# Mutating a nanobody against a DUF1493 family protein

The target was a DUF1493 family protein from Enterobacterales.

Target sequence: MVNNQDVIDWYNLGWNKTGKWPVTIDTSLTTGRYVWVWETGEEIMTSYFKTFGVDTEGFNFLKYWPDEKGMIPNFLLPKSCRVKYIEPAPLTLRMLAESARAGKWLYD

Starting nanobody, numbered sequentially rather than by an antibody scheme: EVQLLESGGGEVQPGGSLRLSCAASGFTVSDSVMHWYRQAPGKQREWVSTIGFNGNTYYASSVKGRFTISRDNAKNTLYLQMSSLRAEDTAVYYCAKNDVHGGMIVREFYWGQGTLVTVKP

Modelled complex:
């Protein structure tokens, strides 16, 4: 059974090796103080599905990273500068842990 | 220690030009997202321009075509070239940055102290 700490430990080992920022089960990859760009988000989610054996059916990457690949995230610019702005949905380690326990993605 | 020091402000006639500088220390300008903001008396701080770590530039509509953001990586310095200045451009201009670490962006800004630009009526 995958517990919350298993997901936190996996995340820290892969993407917070030096422990520079605090990570909890409610840490979001797409919102809040520390956010990942599109390219790294893809790497993280690829690793997640493989590591925890989670069925990817229903996972919509662009719901969480709606910006274009290679651009600075639109949230760093005022809304008046954005050609099209879609708010990233939060993607928390809790969501990852719950989907890992279920063996499939639970959030559409 | 991260420090941002703006300079180049002063008085100018309408239609004139100024170049603002932001000398950076404690980090590398090209590894950051860099911004210019301004604050006129009695108003909220307003975004002016941004240069991303990939070199792309962005401008507020009120300054587009008149202002140019740039950086000199060898001098670790951010610039704002201002031309066709108007009375409405009178403000304290601030340099600011976001940290970027291996695809992680820290949303908090580091701010400079500001430099005053006065465009005479």
């Amino acid at each position: 059974m995958v517990n919350n700490q298993d997901v936190i430990d996996w995340y820290n080992l892969g993407w917070n090796k030096t422990g520079k920022w605090p990570v909890t089960i409610d840490t979001s990859l797409t919102t809040g103080r520390y956010v990942w760009v599109w390219e790294t988000g893809e790497e993280i989610m690829t690793s997640y599905f493989k590591t925890f054996g989670v069925d990817t059916e229903g996972f919509n990457f662009l719901k969480y990273w709606p910006d274009e690949k290679g651009m600075i995230p639109n949230f760093l610019l005022p809304k008046s500068c954005r050609v099209k702005y879609i708010e990233p949905a939060p993607l928390t380690l809790r969501m990852l842990a719950e989907s890992a326990r279920a063996g499939k993605w639970l959030y559409d | 220690e991260v420090q941002l020091l703006e300079s180049g402000g002063g008085e100018v006639q309408p239609g004139g030009s100024l170049r603002l500088s932001c000398a950076a220390s404690g980090f590398t300008v090209s590894d950051s997202v860099m911004h210019w903001y301004r604050q006129a008396p009695g108003k909220q701080r307003e975004w002016v321009s941004t240069i991303g770590f990939n070199g792309n530039t962005y401008y507020a509509s009120s300054v587009k075509g008149r202002f140019t953001i740039s950086r000199d990586n060898a001098k670790n310095t951010l610039y704002l070239q201002m031309s066709s200045l108007r009375a409405e451009d009178t403000a304290v201009y601030y340099c600011a940055k976001n940290d970027v670490h291996g695809g992680m962006i820290v949303r908090e800004f580091y701010w400079g102290q500001g430099t005053l630009v006065t465009v005479k009526p």

Every structure and binding outcome here was computed, and none was measured in an experiment.

## Asparagine in place of Gly102, glycine in place of Arg107

Both mutations fell in the nanobody's CDR3 loop. Gly102 only grazed the target's Trp36 and Thr40, whereas Arg107 hydrogen-bonded to the target backbone at Gly32 and Arg33 and rested against Arg33, Val35 and Phe75.

The variant ranked lower than the starting design and had no reliable binding pose. Stripping the side chain from position 107 probably cost packing, though the two mutations were not tested separately.

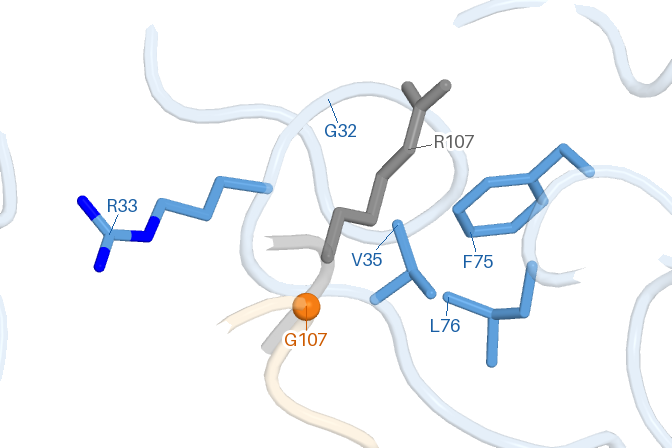
Glycine in place of Arg107 near target Gly32, Arg33, Val35 and Phe75, with the old side chain gray, the new residue orange and the target blue. Dashes in these pictures mark polar contacts in a single prediction; the text follows the consensus of the predictions, so the two can differ.

## Serine in place of Thr50, isoleucine in place of Gly103

Thr50, in CDR2, leaned on the target's Leu77. Gly103, in CDR3, shared a backbone hydrogen bond with target Val37.

This pair underperformed the starting design in silico and could not be placed on the target with confidence. A branched isoleucine may have disfavored a backbone shape that glycine adopts easily, and serine offered less to pack with.

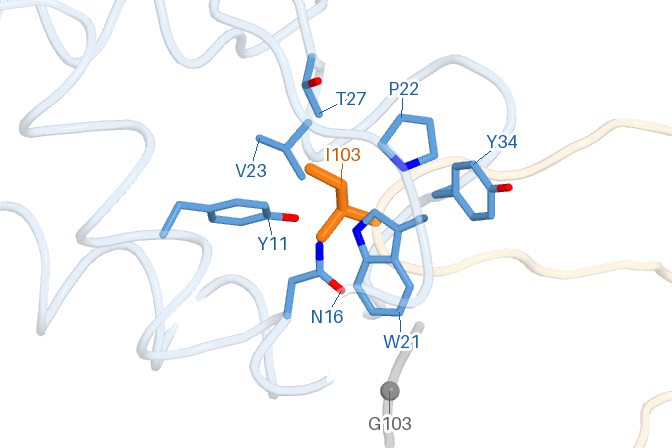
Isoleucine in place of Gly103, overlaid on the earlier design's pose, with target residues including Tyr11, Trp21 and Tyr34.

## Asparagine in place of Phe53, methionine in place of Gly103

Here a flexible side chain replaced the glycine paired with target Val37. The other mutation removed CDR2's Phe53, which had no consistent partner in the starting design.

The result was expected to be a weaker binder. Its pose was uncertain, leaving no contacts to explain the loss, but even an unbranched side chain may have been unwelcome at position 103.

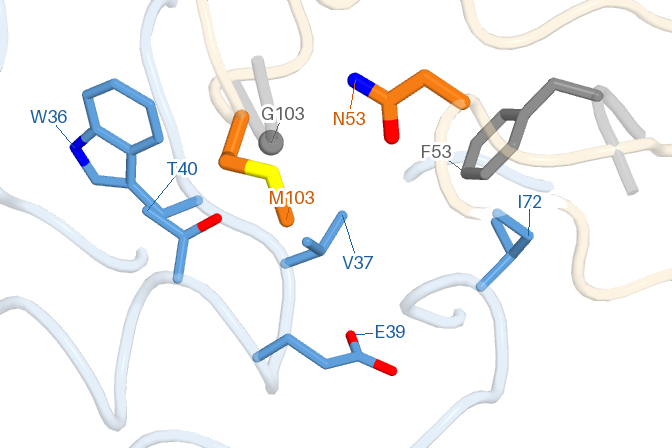
Methionine in place of Gly103 and asparagine in place of Phe53, with target Trp36, Val37, Thr40 and Ile72.

## Arginine in place of Gly102

This single mutation put a long, charged side chain where the binder had just brushed target Trp36 and Thr40.

It ranked lower, so the starting design remained the current lead. No dependable pose emerged. Since glycine made so little contact, its value may have lain in letting the loop turn.

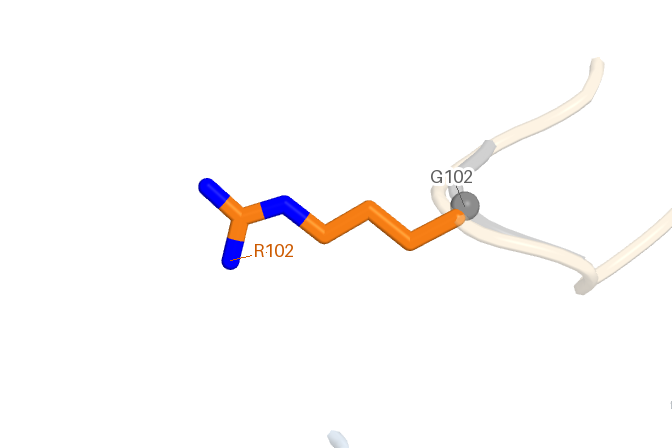
Arginine in place of Gly102, with no target residue near enough to be drawn.

## Leucine in place of Met104, threonine in place of Arg107

In CDR3, Met104 lay against the target's aromatic Trp21, Tyr34 and Trp36. Arg107 bonded to the backbone of target Gly32 and Arg33, beside Val35 and Phe75.

The variant outperformed the starting design in silico by a wide margin and became the current lead. Leu104 kept the aromatic contacts and also reached target Val35. Thr107 preserved arginine's contacts while adding a hydrogen bond to the backbone of target Arg33. Both new side chains are less flexible than the old ones and plausibly settled more readily, although their separate contributions were unresolved.

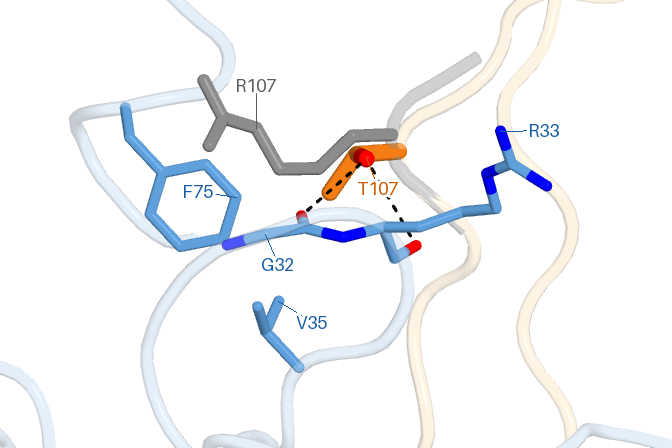
Threonine in place of Arg107, with target Gly32, Arg33, Val35 and Phe75.

## Tryptophan in place of Leu104, valine in place of Ile105

Leu104 now occupied the target's aromatic patch. Its neighbor Ile105 paired with the backbone of target Val35 and nestled against Val37, Pro73 and Leu76.

This variant ranked far below the current lead and lacked a trustworthy pose. Tryptophan may have been too large, valine too short, or both.

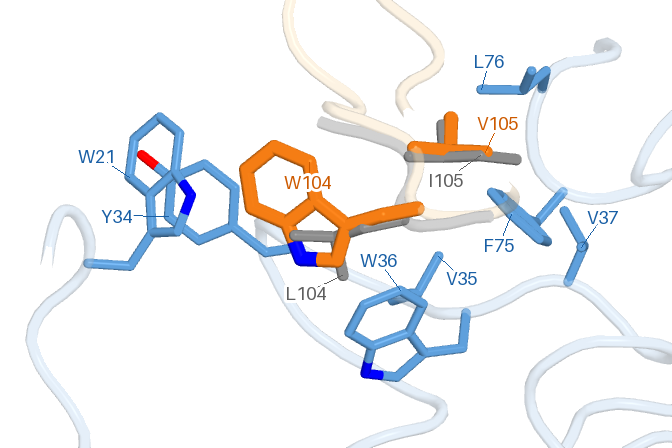
Tryptophan in place of Leu104 and valine in place of Ile105, with target residues including Trp21, Tyr34, Val37 and Leu76.

## Tyrosine in place of Thr107

The binder's Thr107 hydrogen-bonded to the backbone of target Gly32 and Arg33. Tyrosine also carries a hydroxyl, but at the end of a ring.

A much weaker binder was expected, and the modelled complex was unreliable. The ring probably held the hydroxyl too far out to reproduce threonine's close bonding.

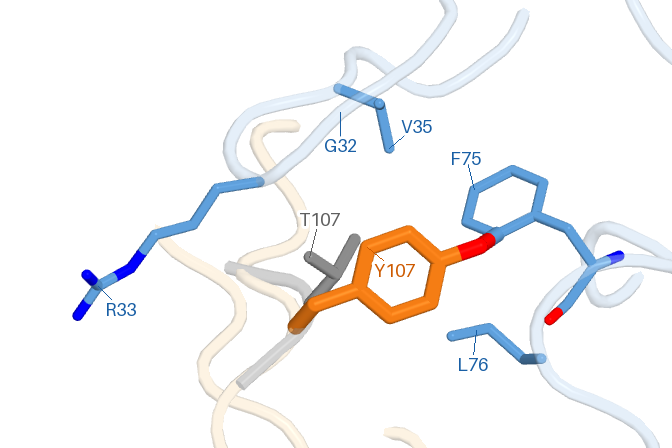
Tyrosine in place of Thr107, with target Gly32, Arg33, Val35 and Phe75.

## Phenylalanine in place of Ile105

This mutation enlarged the CDR3 side chain that sat among target Val37, Pro73 and Leu76.

It underperformed badly in silico. Phe105 retained the backbone bond and added packing against target Val35 and Phe75. Elsewhere, however, binder Trp47 lost target Leu77, and binder Phe53 lost the contact it had in the current lead with target Val37. The ring may have gained local contact by displacing the rest of the nanobody.

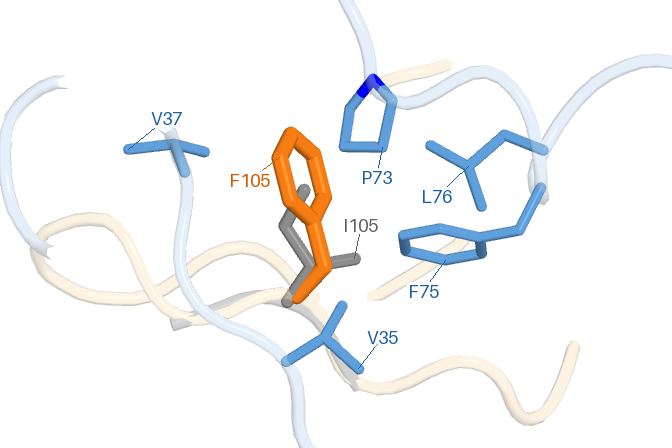
Phenylalanine in place of Ile105, among target Val35, Val37, Pro73, Phe75 and Leu76.

## Arginine in place of both Asn98 and Gly103

Near the base of CDR3, Asn98 made only glancing contact with target Leu76. Gly103 supplied the backbone bond to target Val37.

The double mutation ranked far lower, with no credible pose. Charge beside a leucine could have been costly, and the result fitted the earlier suggestion that position 103 needed glycine.

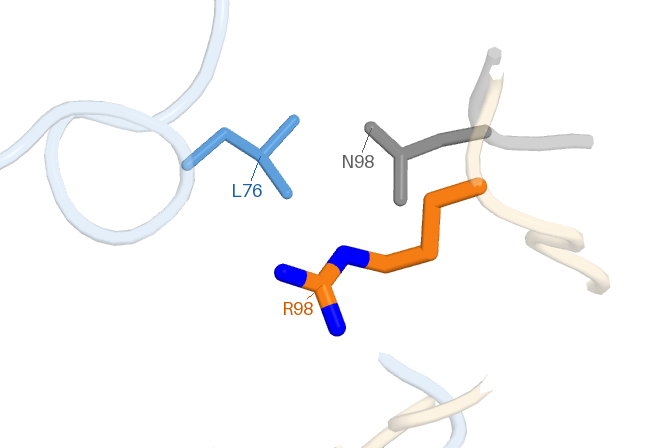
Arginine in place of Asn98, overlaid on the earlier design's pose, beside target Leu76.

## Proline in place of Leu104

Leu104 touched target Trp21, Tyr34, Val35 and Trp36, and both its neighbors in CDR3 bonded to the target's backbone.

With proline, the nanobody was expected to be a far weaker binder. Its position on the target was unresolved. Proline restricts the backbone and probably distorted this strand-like stretch, besides removing leucine's reach.

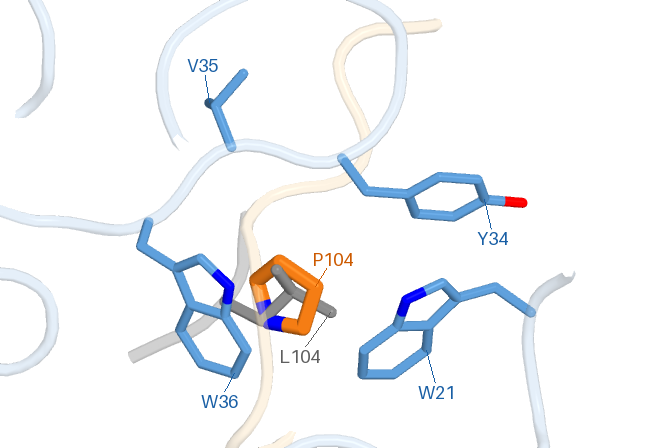
Proline in place of Leu104, with target Trp21, Tyr34, Val35 and Trp36.

## Histidine in place of Gly102, phenylalanine in place of Leu104

Rings replaced both Gly102, which skimmed target Trp36 and Thr40, and Leu104, which met the aromatic patch and target Val35.

The current lead greatly outperformed this variant in silico. His102 remained peripheral. Phe104 kept the aromatic partners but lost target Val35, while binder Val106 gained contact with target Trp21. A flat ring may have fitted less well than leucine, or losing glycine may have strained the loop.

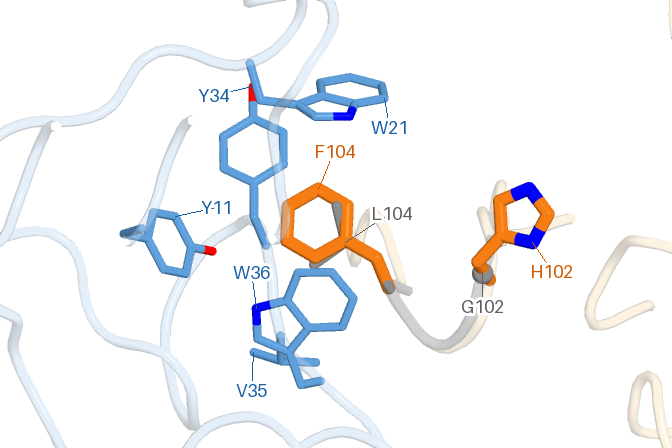
Phenylalanine in place of Leu104 and histidine in place of Gly102, with target Trp21, Tyr34, Val35 and Trp36.

## Aspartate in place of Thr107

Thr107 combined hydrogen bonds to the target backbone with packing against target Val35 and Phe75. Aspartate is similar in size but negatively charged.

The variant ranked much lower and yielded no convincing pose. Aspartate's side chain cannot donate a hydrogen bond as threonine's does, and its charge likely suited those nonpolar neighbors poorly.

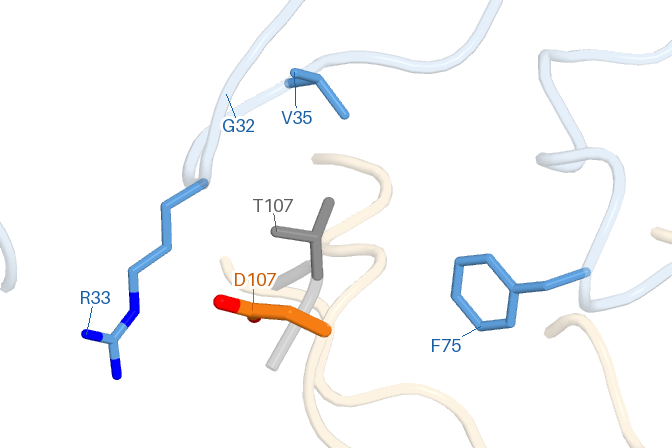
Aspartate in place of Thr107, with target Gly32, Arg33, Val35 and Phe75.

## Proline in place of Asn56, valine in place of His101

Asn56 in CDR2 lightly touched target Met71, as did CDR3's His101 with target Trp36.

This variant ranked about level with the current lead and was not carried forward. Pro56 grazed target Gly70, and Val101 had no persistent contact. Both positions seemed marginal enough to tolerate these changes.

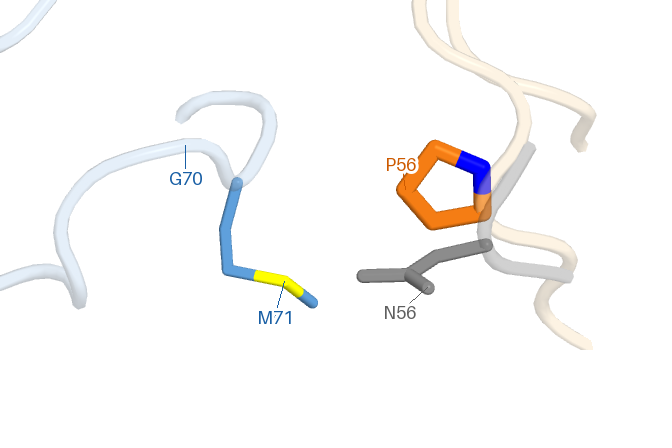
Proline in place of Asn56, beside target Gly70 and Met71.

## Asparagine in place of Thr50, leucine in place of His101

The binder's Thr50 rested on target Leu77, while His101 sat at the fringe of target Trp36.

In silico, the pair underperformed by a large margin. Asn50 made only faint contact with target Ile72, Leu76 and Leu77, and Leu101 stayed at the fringe. Lost packing at position 50 was the likelier cause, given the more polar side chain there, but no variant isolated it.

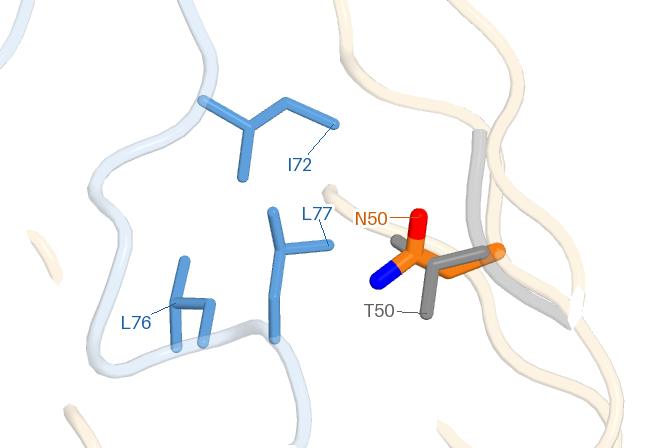
Asparagine in place of Thr50, with target Ile72, Leu76 and Leu77.

## Tyrosine in place of Val100, aspartate in place of Val106

Of these CDR3 valines, Val100 had no regular partner and Val106 lay against target Tyr34.

The variant was expected to be a stronger binder and became the current lead. Tyr100 reached target Val37. Asp106 kept the Tyr34 contact and also pressed against target Arg33, forming a salt bridge. Added reach, complementary charge or both could have explained the gain.

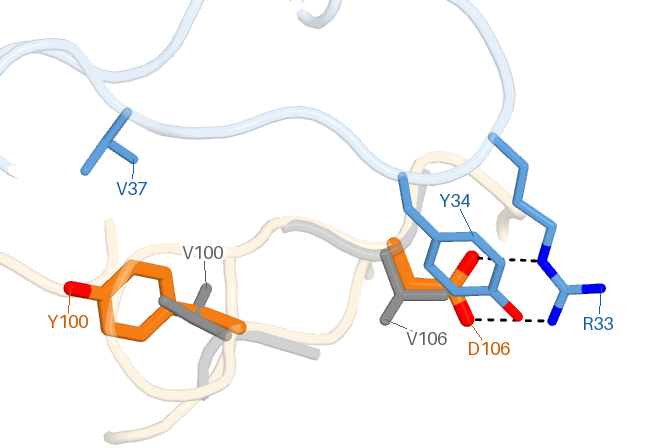
Aspartate in place of Val106 and tyrosine in place of Val100, with target Arg33, Tyr34 and Val37.

## Tryptophan in place of Phe53

In the current lead, CDR2's Phe53 sat against target Val37 and Ile72.

Tryptophan ranked higher and was kept. It held both contacts and extended to target Pro73, suggesting that the broader ring covered more of this nonpolar surface.

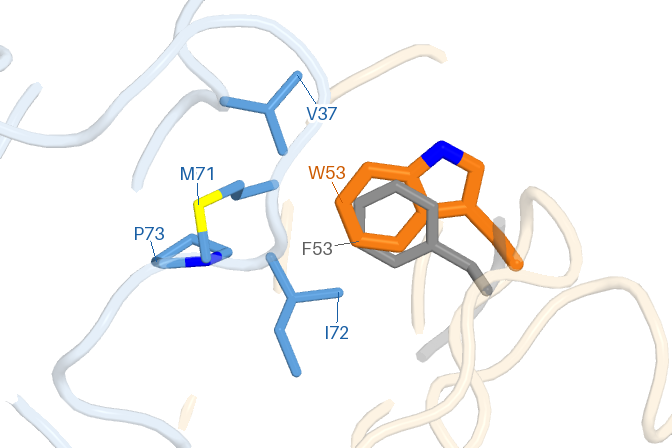
Tryptophan in place of Phe53, with target Val37, Met71, Ile72 and Pro73.

## The resulting nanobody

The best design overall carried Trp53, Tyr100, Leu104, Asp106 and Thr107. It ranked far higher than the starting design, although confidence in its predicted interface was only moderate.

Final sequence: EVQLLESGGGEVQPGGSLRLSCAASGFTVSDSVMHWYRQAPGKQREWVSTIGWNGNTYYASSVKGRFTISRDNAKNTLYLQMSSLRAEDTAVYYCAKNDYHGGLIDTEFYWGQGTLVTVKP

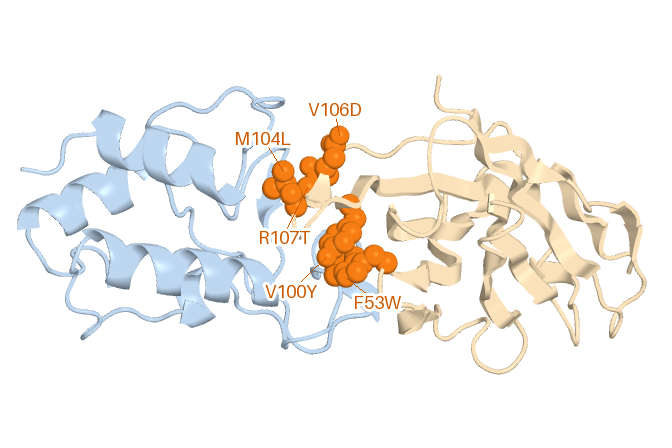
The whole final complex, with the target pale blue, the binder pale orange and side chains that differ from the start as orange spheres.

## What this target wanted from a binder

The predictions favored a CDR3 running alongside the target from Gly32 to Val37, with backbone hydrogen bonds from binder positions 103, 105 and 107. They preferred glycine at 103, leucine at 104 against the aromatic patch, isoleucine at 105, and at 107 threonine, a small hydrogen-bond donor that could also pack. Acidic side chains at 106 and 108 complemented target Arg33.

The target's nonpolar stretch from Ile72 to Pro78 was met by binder residues including Val33, framework Trp47, Thr50 and Tyr58. A broad aromatic ring was favored at binder position 53, and tyrosine at 100 added contact with target Val37, though it was tested only together with Asp106.

The predictions argued against proline at 104, phenylalanine at 105, tyrosine or aspartate at 107, and arginine at 102. On the less direct evidence of paired mutations, they also discouraged replacing Gly103 or Thr50 and putting aromatic rings at 104. Overall, they favored compact side chains along the paired backbone, with larger rings on the surface beside it.